Client: The target is the muconolactone isomerase domain-containing protein from Saprospira, and the binder is an antibody Fv. Residues are numbered sequentially along each chain as shown.

Target sequence: MENYYMLEFEVPAEMQSHVEARSAEHHAKVEELMAQGRIQSFSYSANALRSWAIVRASSAIEVMRLIQELPLQDCMIPSIISLESHHAAAPALAVAAQ

Starting binder, HC variable domain then LC variable domain: VH: QVQLQQSGAELVKPGASVKLSCKASGYNFTGSASYWVKQRPGQGLEWIGEIWPFNDLTNFNEKFKSKATLTVDKSSSTAYMQLSSLTSEDSAVYYCTRGPHLEYWGQGTLVTVSA VL: DIQMTQSPASLSVSVGETVTITCRASENVGDKLAWYQQKQGKSPQLLVYAASKLADGVPSRFSGSGSGTQYSLKINSLQSEDFGSYYCQHNRGEWITFGGGTKLEIK

Backbone model:
């Protein structure tokens, strides 16, 4: 059975220009991982210099391997928290099909 | 430029232990795993295990779980593998490798176990 | 653990020929499949990752294909520098497994 993980990425202030330079590549990779169902959600706050992701994986090792795939992984400080439960609103298409 | 520099060849006796090193440069040592691979003479590649410097988490091929111990020194960007209770079966070249696709490889360390 | 069966184990071919090496996984590995070349006395070098993507600097005569449980590495118009050993590798889930290897020898 797979588990849910909350990922929080902190961007050090000195890394902001590196993040800006590679932001498009990073978001393209996040979209790819979302299409594969590995990333469930992704959020970014410019004023907090943080991003968050909910990840579905069978183990912490798989989460770490996912983090290693991210273009900005060397510009960010990750935190990984195992989640006991995860609930999200149904996708609009799934709701329409009811 | 990513470089992985491994320690020099070892000649050791059966029953001894050996500690191999792999120093990384030009790469984010803390944010990625170090992987270790064994290759006996004239044979294929065999994954031993991995260590994540971020949290010291390890993952092993079950075959090597009691043979190998993995550690890291983040301040020197160096990964270590200790092989214990050496036998002739442990005579091999040992590689360290890194990257999401294991694309960066050290030059290998030859370990020879001889009476 | 996912088993990897690589074939053929060895192959004797001439420069200019086209070669296909196959790798079969016991379970679906998706795009978690890579190919490596190892020349005698050297470290392995990545050729293909994500099943079909060429690594930087790899000549276009190399190509990877496949999905699910069946994967292939194709070498068009073999060159003299292409002789050596080739390995497939998966890293799906927690395991990393190499195929048994294919030794490519000059005929």
């Amino acid at each position: 059975m797979e588990n849910y993980y909350m990922l929080e990425f902190e961007v050090p202030a000195e890394m902001q220009s590196h993040v800006e330079a590679r932001s498009a590549e990073h978001h393209a990779k996040v979209e790819e991982l979302m299409a594969q169902g590995r990333i469930q959600s992704f959020s970014y706050s410019a004023n907090a210099l943080r991003s968050w992701a909910i990840v579905r994986a069978s183990s912490a090792i798989e989460v770490m391997r996912l983090i290693q795939e991210l273009p900005l992984q060397d510009c960010m400080i990750p935190s990984i928290i195992s989640l006991e439960s995860h609930h999200a609103a149904a996708p609009a298409l799934a709701v329409a099909a009811q | 430029q990513v470089q992985l520099q491994q320690s020099g060849a070892e000649l050791v006796k059966p029953g001894a232990s050996v500690k191999l090193s792999c120093k990384a440069s030009g790469y984010n040592f803390t944010g990625s795993a170090s992987y270790w691979v064994k290759q006996r003479p004239g044979q294929g590649l065999e994954w031993i295990g991995e260590i994540w410097p971020f949290n010291d988490l390890t993952n092993f091929n079950e075959k090597f779980k009691s043979k190998a111990t993995l550690t890291v020194d983040k301040s020197s960007s160096t990964a270590y593998m200790q092989l214990s209770s050496l036998t002739s079966e442990d005579s091999a070249v040992y590689y360290c490798t890194r990257g999401p696709h294991l694309e960066y490889w050290g030059q290998g360390t030859l370990v020879t176990v001889s009476a | 653990d996912i088993q990897m069966t690589q074939s053929p184990a060895s192959l004797s071919v001439s420069v200019g020929e086209t070669v296909t090496i196959t790798c079969r996984a016991s379970e679906n590995v998706g795009d978690k499949l890579a190919w490596y070349q190892q020349k005698q006395g050297k470290s392995p070098q990545l050729l293909v990752y994500a099943a079909s993507k060429l690594a930087d600097g790899v000549p276009s005569r190399f190509s990877g294909s496949g999905s699910g449980t069946q994967y292939s590495l194709k070498i068009n118009s073999l060159q003299s520098e292409d002789f050596g050993s080739y390995y497939c590798q998966h890293n799906r889930g927690e395991w990393i497994t190499f195929g048994g290897g294919t030794k490519l020898e000059i005929k």

No laboratory measurement supports anything said here about structure or binding; both are computed. With the starting binder as the reference, what does the HC mutation G99Y do in CDR-H3?

Consultant: G99Y is predicted to weaken binding. In the reference, HC G99 only brushes the target's Q68, so there is little contact to lose. In the mutant, the model cannot place Y99 with confidence. Tyrosine is far larger than glycine, and that added bulk may be hard to fit here, but this is an inference; the contacts alone don't explain the drop. The reference stays unchanged.

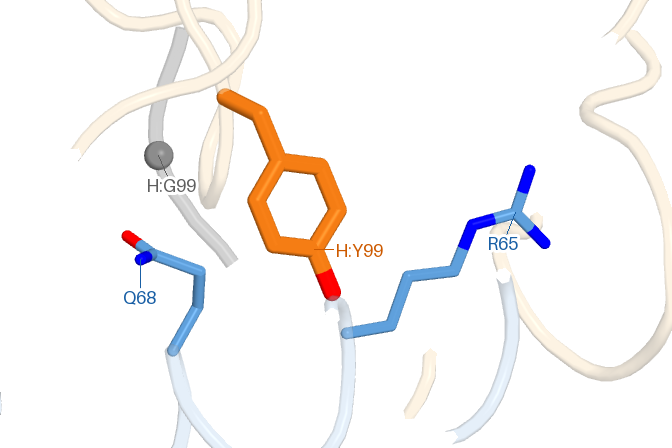
Close-up of HC G99Y with the target's R65 and Q68; the old side chain is gray, the new one orange and the target's residues blue. In every panel, a dashed line is a polar contact in that particular model; the description keeps to bonds found in a majority of the models.

Client: Now CDR-L3, with two LC mutations together: G93T+E94D. What happens?

Consultant: Predicted binding is essentially unchanged. In the reference, the backbones of LC G93 and LC E94 both hydrogen-bond to the target's R65, while the E94 side chain hydrogen-bonds to the target's S59 and packs against S59 and I61. The double mutant keeps all the hydrogen bonds and the packing on I61, losing only the packing on S59. Aspartate has the same charge as glutamate but is shorter, which probably accounts for both the similarity and the small loss. The reference is kept.

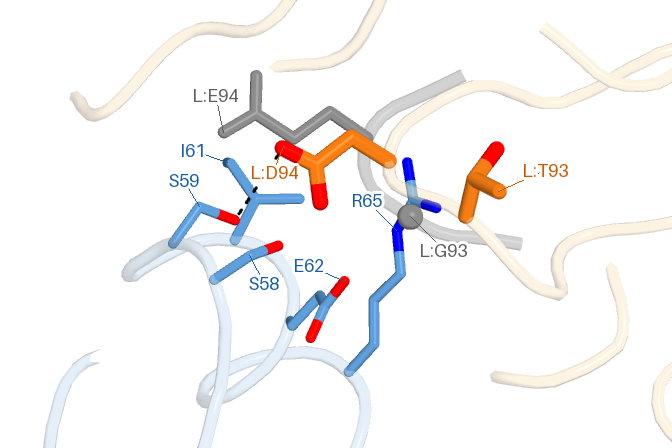
Close-up of LC G93T+E94D with the target's S58, S59, I61, E62 and R65.

Client: Back at HC position 99, what about an acidic side chain, G99D?

Consultant: This mutant is a poorer predicted binder than the reference. Glycine's slight touch on the target's Q68 is replaced by an aspartate that the model does not settle into any reliable position. Q68 is polar and could in principle pair with an acid, yet no such contact appears. Why so small a contact should matter is not clear from the model. The mutation is not carried forward.

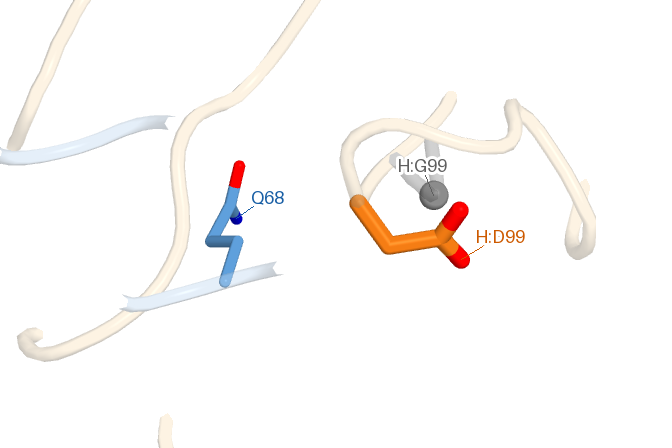
Close-up of HC G99D with the target's Q68.

Client: And a polar side chain without charge at the same place, HC G99Q?

Consultant: G99Q is also predicted to diminish binding. Glutamine could hydrogen-bond with the target's Q68, but the model gives Q99 no dependable placement, so that potential goes unrealized. Aromatic, acidic and neutral polar replacements have now all done worse than glycine here. What they share is a side chain where glycine has none, so the position may simply tolerate additions poorly. The reference remains as it was.

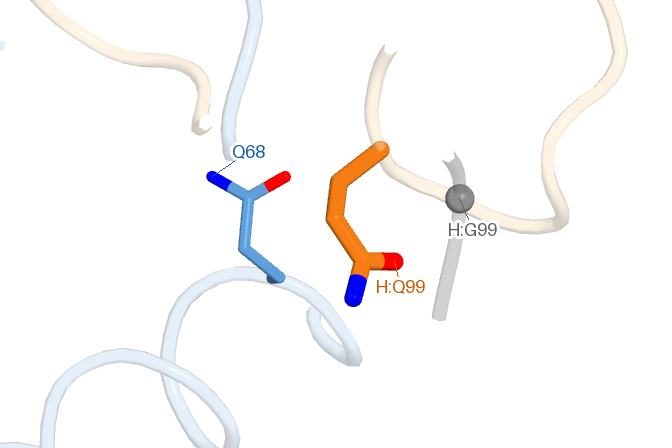
Close-up of HC G99Q with the target's Q68.

Client: Next, one mutation on each chain: HC E50K in CDR-H2 plus LC W95F in CDR-L3. How does that pair fare?

Consultant: It is predicted to weaken binding severely. HC E50 forms a salt bridge with the target's R65 in the reference, and LC W95 lightly touches the same arginine. In the mutant, neither K50 nor F95 has a confident placement. Lysine puts a positive charge where a negative one faced a positive arginine, so repulsion is a likely contributor. Because the mutations came together, the loss can't be assigned to either one alone. Neither is kept.

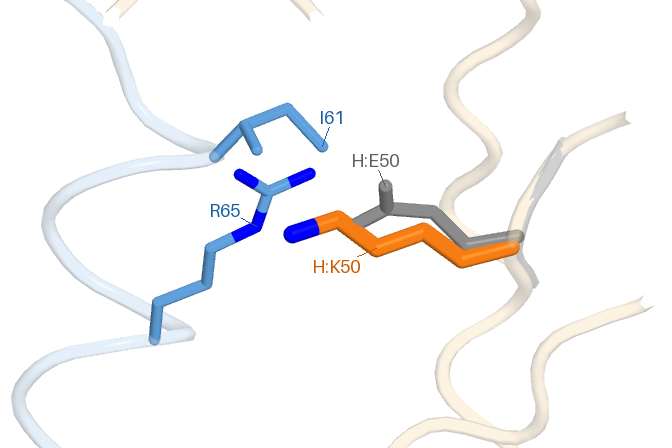
Close-up of HC E50K, with the mutant laid onto the reference's pose, showing the target's I61 and R65.

Client: What about two neighbours in CDR-H3, HC G99L+P100A?

Consultant: Predicted binding stays about level with the reference. L99 lightly touches the target's Q68 and Q73. P100 packs on Q68 in the reference, whereas A100 makes only slight contact with R65 and Q68. Elsewhere, the HC N28 side chain gains a hydrogen bond to the backbone of the target's M76, HC S32 gains one to Q73, and HC R98 forms a salt bridge with D74. These polar gains may offset the thinner packing from the smaller alanine. The pair leaves open what either mutation does alone, and the reference stands.

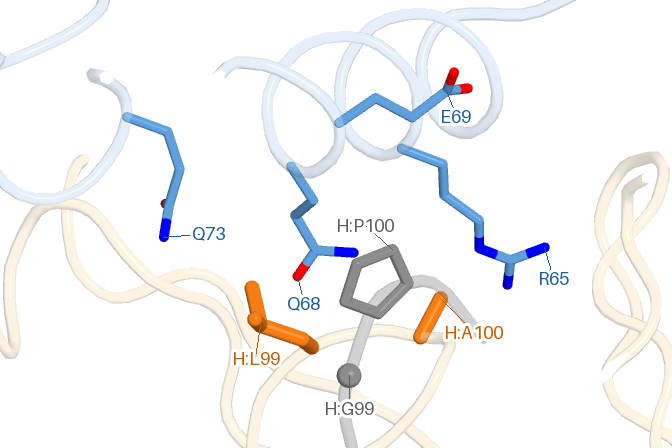
Close-up of HC G99L+P100A with the target's R65, Q68, E69 and Q73.

Client: Suppose HC position 50 keeps its negative charge but gets shorter, as E50D?

Consultant: There is no real change in predicted binding. D50 still forms the salt bridge with the target's R65, and the retained charge is the likeliest reason the mutant holds up. The surroundings shift a little: HC S32 hydrogen-bonds to Q73, HC A33 packs on M64 and HC W52 reaches I67, while W52 loses its packing on Q68 and HC L57 loses its packing on M64. The reference keeps its glutamate.

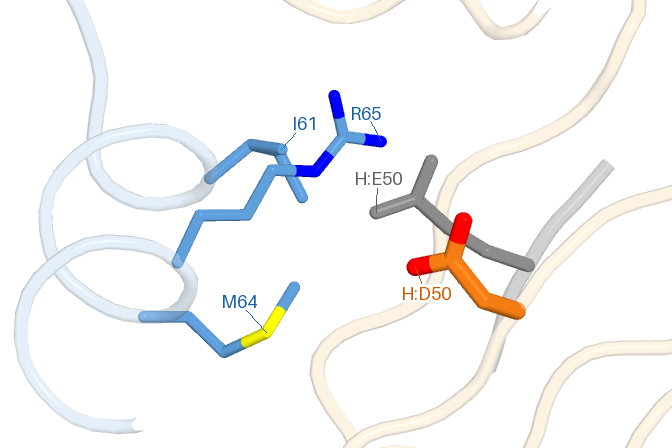
Close-up of HC E50D with the target's I61, M64 and R65.

Client: Now a pair spanning two HC loops, N28T in CDR-H1 and P100G in CDR-H3?

Consultant: This mutant is predicted to bind about as well as the reference. HC N28 packs on the target's D74, and T28 has no lasting contact with the target. HC P100 packs on Q68, and G100 merely grazes Q68 and Q73. Meanwhile, HC F29 comes to pack on D74 and M76. That new packing may compensate for what is lost, though the two mutations can't be judged separately. Neither enters the reference.

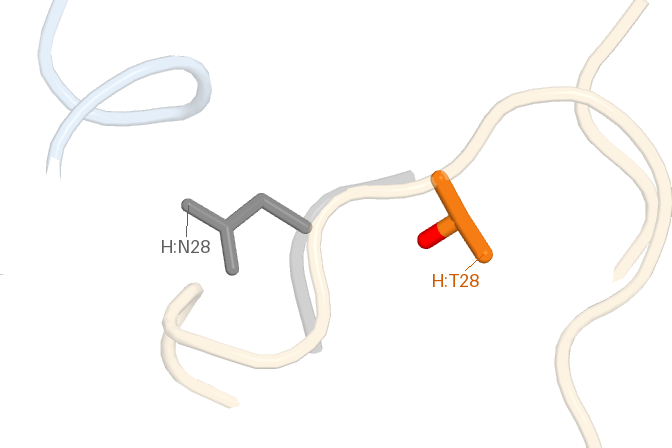
Close-up of HC N28T, with the old binder laid onto the new pose and no target residue close enough to be drawn.

Client: What follows from changing an aromatic residue on one chain and an aliphatic one on the other, HC W52Y+LC I96W?

Consultant: The pair is predicted to boost binding strongly, and it becomes the new reference. HC W52, in CDR-H2, packs on the target's M64, R65 and Q68; Y52 keeps M64 and Q68 but no longer packs on R65. In CDR-L3, LC I96 packs on R65, and so does W96. Tryptophan offers a broad aromatic surface, which generally suits a positively charged arginine, so this may be part of the gain.

Around them, the HC N28 side chain gains hydrogen bonds to the backbones of Q73 and M76, and the HC G31 backbone gains one to Q68. The HC Y35 hydrogen bond to Q68 disappears. The share due to each mutation is unknown.

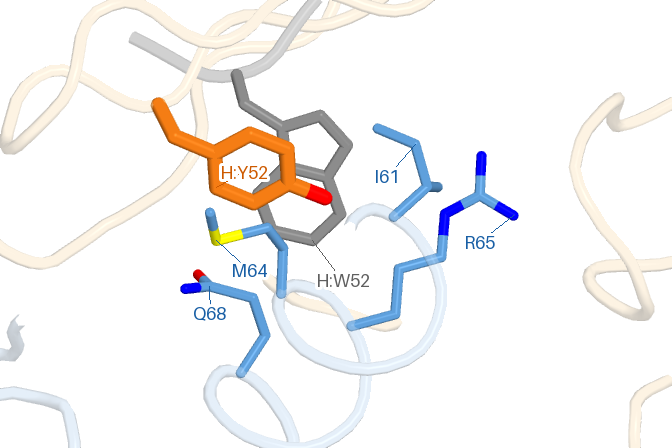
Close-up of HC W52Y with the target's I61, M64, R65 and Q68.

Client: Against this new reference, what does HC E50D do?

Consultant: Here it is predicted to weaken binding, although the same mutation was neutral in the starting binder. D50 still forms its salt bridge with the target's R65. HC Y52 gains a hydrogen bond to R65 and HC L57 packs on A60, but the HC N28 side chain loses its hydrogen bond to the Q73 backbone and the HC G31 backbone loses its bond to Q68. Those losses may outweigh the gains. The charge is the same in both acids, so the shorter length seems to cost more in this context. E50 stays.

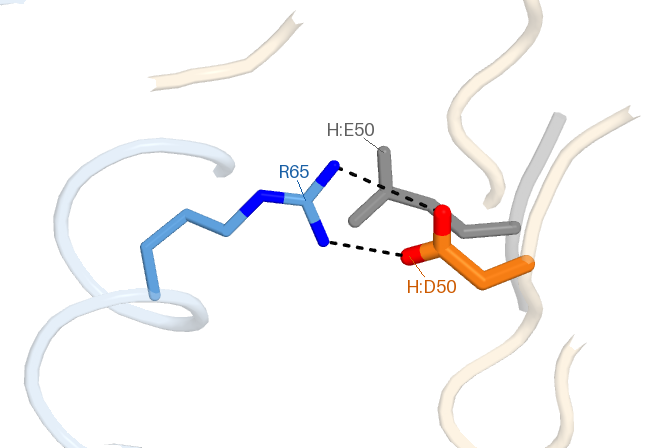
Close-up of HC E50D with the target's R65.

Client: A small trim at the end of CDR-H2, HC T58S?

Consultant: It makes no appreciable difference to predicted binding. T58 only skims the target's I61, and S58 does the same. Serine keeps the hydroxyl and drops a methyl group, a minor change at a position with so little contact. The reference is unchanged.

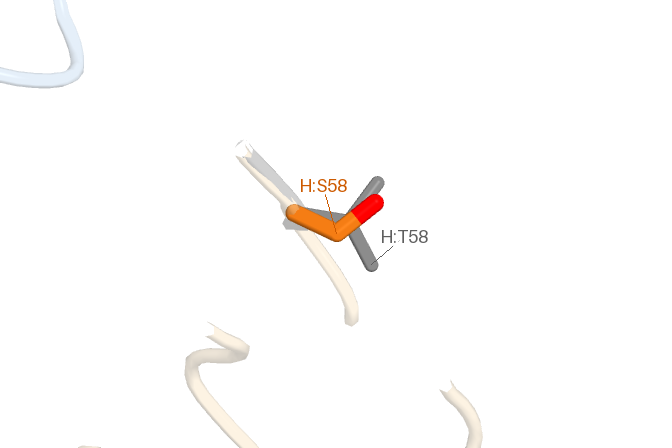
Close-up of HC T58S, with no target residue close enough to be drawn.

Client: What if the phenylalanine in CDR-H2 becomes a larger aromatic, HC F54W?

Consultant: F54W is a poorer predicted binder. F54 packs on the target's M64, P78 and I80. W54 keeps all of these and adds I67, so the contact list looks richer while the prediction is worse. The contacts therefore don't explain the result; tryptophan's extra bulk may carry a fitting cost that they don't show. Phenylalanine remains in the reference.

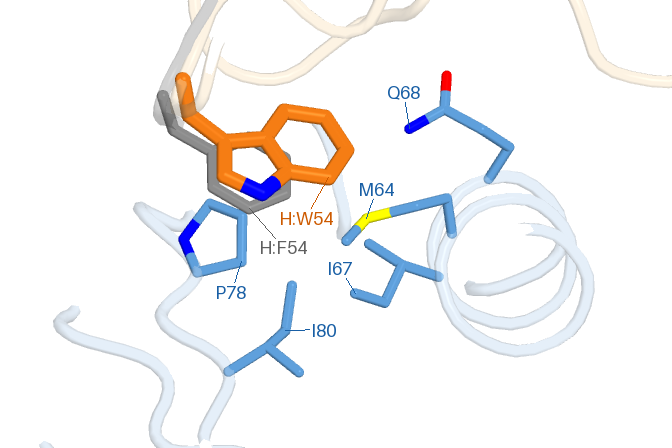
Close-up of HC F54W with the target's M64, I67, Q68, P78 and I80.

Client: And a pair with HC A33G in CDR-H1 and HC P100E in CDR-H3?

Consultant: The double mutant is predicted to diminish binding. A33 hydrogen-bonds to the target's Q68 through its backbone and also packs on it; G33 keeps the hydrogen bond but loses the packing. P100 packs on Q68, while E100 packs on Q68 and E69 and its side chain hydrogen-bonds to the E69 backbone.

HC F29 gains packing on D74, F54 on I77 and L57 on A60, but HC N28 loses its packing on D74 and its hydrogen bonds to the backbones of Q73 and M76. Placing a glutamate beside the target's own E69 brings like charges together, a plausible penalty. The mutations aren't separated, and neither is adopted.

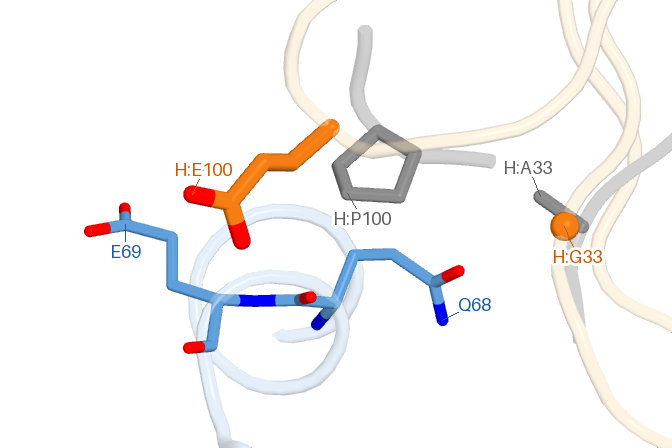
Close-up of HC A33G+P100E with the target's Q68 and E69.

Client: In CDR-H1, what does giving glycine 31 a hydrophobic side chain do, as HC G31L?

Consultant: G31L is predicted to strengthen binding, and it joins the reference. The G31 backbone hydrogen-bonds to the target's Q68; the L31 backbone bonds to both Q68 and Q73, and L31 also packs on D74. HC L57 gains packing on A60. In exchange, the HC N28 side chain gives up its hydrogen bonds to the backbones of Q73 and M76, and HC S32 loses its bond to Q73. Leucine adds nonpolar surface that glycine lacks, and this probably more than repays the lost polar contacts.

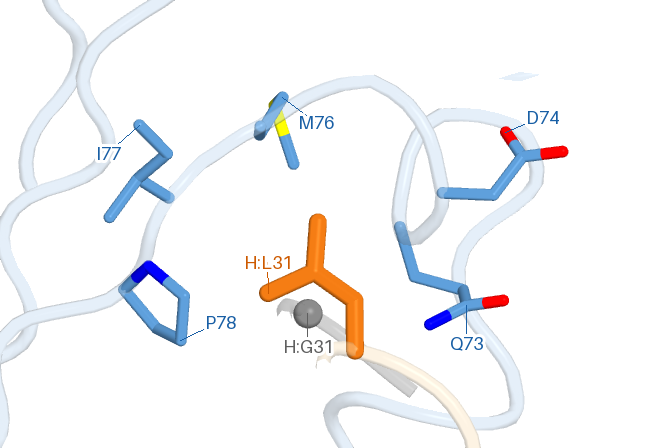
Close-up of HC G31L with the target's Q73, D74, M76, I77 and P78.

Client: With L31 in place, what about a smaller, non-aromatic residue in CDR-H2, HC F54I?

Consultant: This mutant is a better predicted binder and becomes the reference. F54 packs on the target's P78, and I54 does likewise, so the listed contact is the same before and after. Isoleucine stays hydrophobic, as suits a proline, but is less bulky, and the smaller size may fit better. That is an inference, since the contacts themselves don't account for the gain.

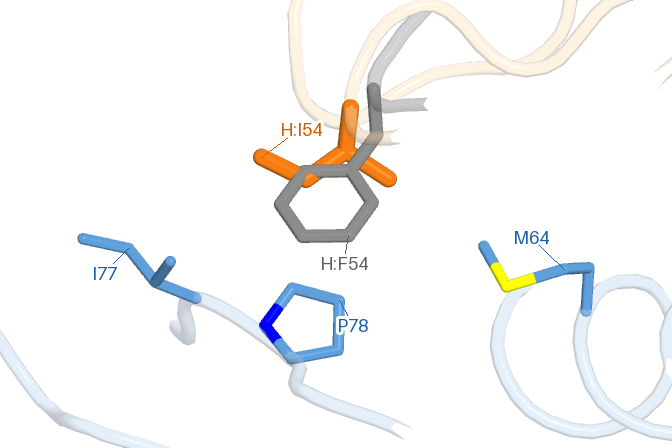
Close-up of HC F54I with the target's M64, I77 and P78.

Client: And LC E94D on its own, in this reference?

Consultant: Predicted binding holds steady. In this reference, LC E94 meets the target's R65 through a backbone hydrogen bond, and D94 makes the same one. Since the side chain isn't what forms that bond, shortening it would be expected to matter little. The glutamate is retained.

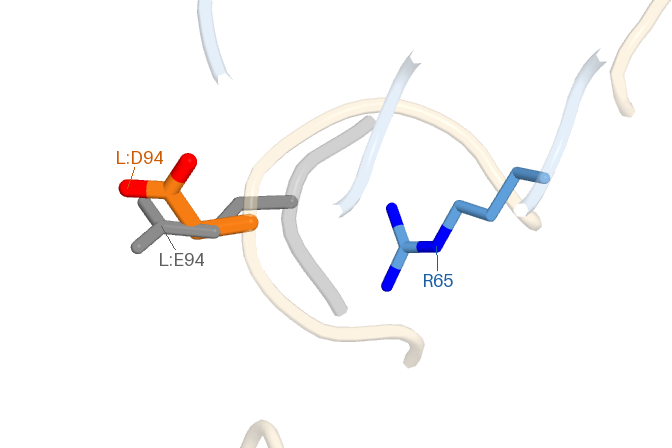
Close-up of LC E94D with the target's R65.

Client: Which design is the overall best, and how does it compare with the start?

Consultant: It is the starting binder with HC G31L+W52Y+F54I and LC I96W, and it is predicted to bind far more strongly than the start.

Best design, HC then LC: VH: QVQLQQSGAELVKPGASVKLSCKASGYNFTLSASYWVKQRPGQGLEWIGEIYPINDLTNFNEKFKSKATLTVDKSSSTAYMQLSSLTSEDSAVYYCTRGPHLEYWGQGTLVTVSA VL: DIQMTQSPASLSVSVGETVTITCRASENVGDKLAWYQQKQGKSPQLLVYAASKLADGVPSRFSGSGSGTQYSLKINSLQSEDFGSYYCQHNRGEWWTFGGGTKLEIK

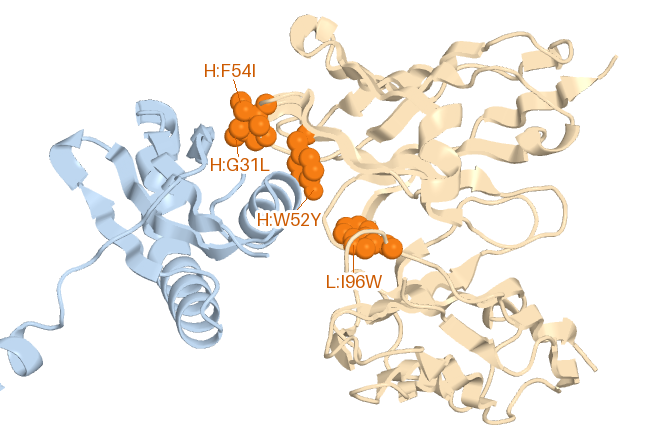
The whole final complex, with the target in pale blue, the binder in pale orange and the side chains that differ from the start as orange spheres.

Client: What, then, does this target want from a binder?

Consultant: The predictions favor an acid at HC 50 to pair with the target's R65. Glutamate is the safer choice: aspartate is neutral in one background and worse in another, and lysine appears only in a badly weakened pair. R65 also receives LC W96 and the backbones of LC 93 and 94, where modest side-chain changes are tolerated.

Around the target's Q68, M64 and I61, tyrosine at HC 52 works well, though its benefit can't be separated from that of LC W96. Leucine at HC 31 suits the stretch around Q73, D74 and M76. Against P78, HC 54 favors a compact hydrophobic residue: isoleucine over phenylalanine, and phenylalanine over tryptophan.

HC 99 is best left as glycine, since tyrosine, aspartate and glutamine each weaken predicted binding; leucine was neutral, but only alongside P100A. HC 100 seems to accept small residues, though only paired mutations say so. Glutamate there, close to the target's E69, is best avoided, with the caveat that it was tried only together with A33G. Finally, a longer contact list is no guarantee of stronger predicted binding, as F54W shows.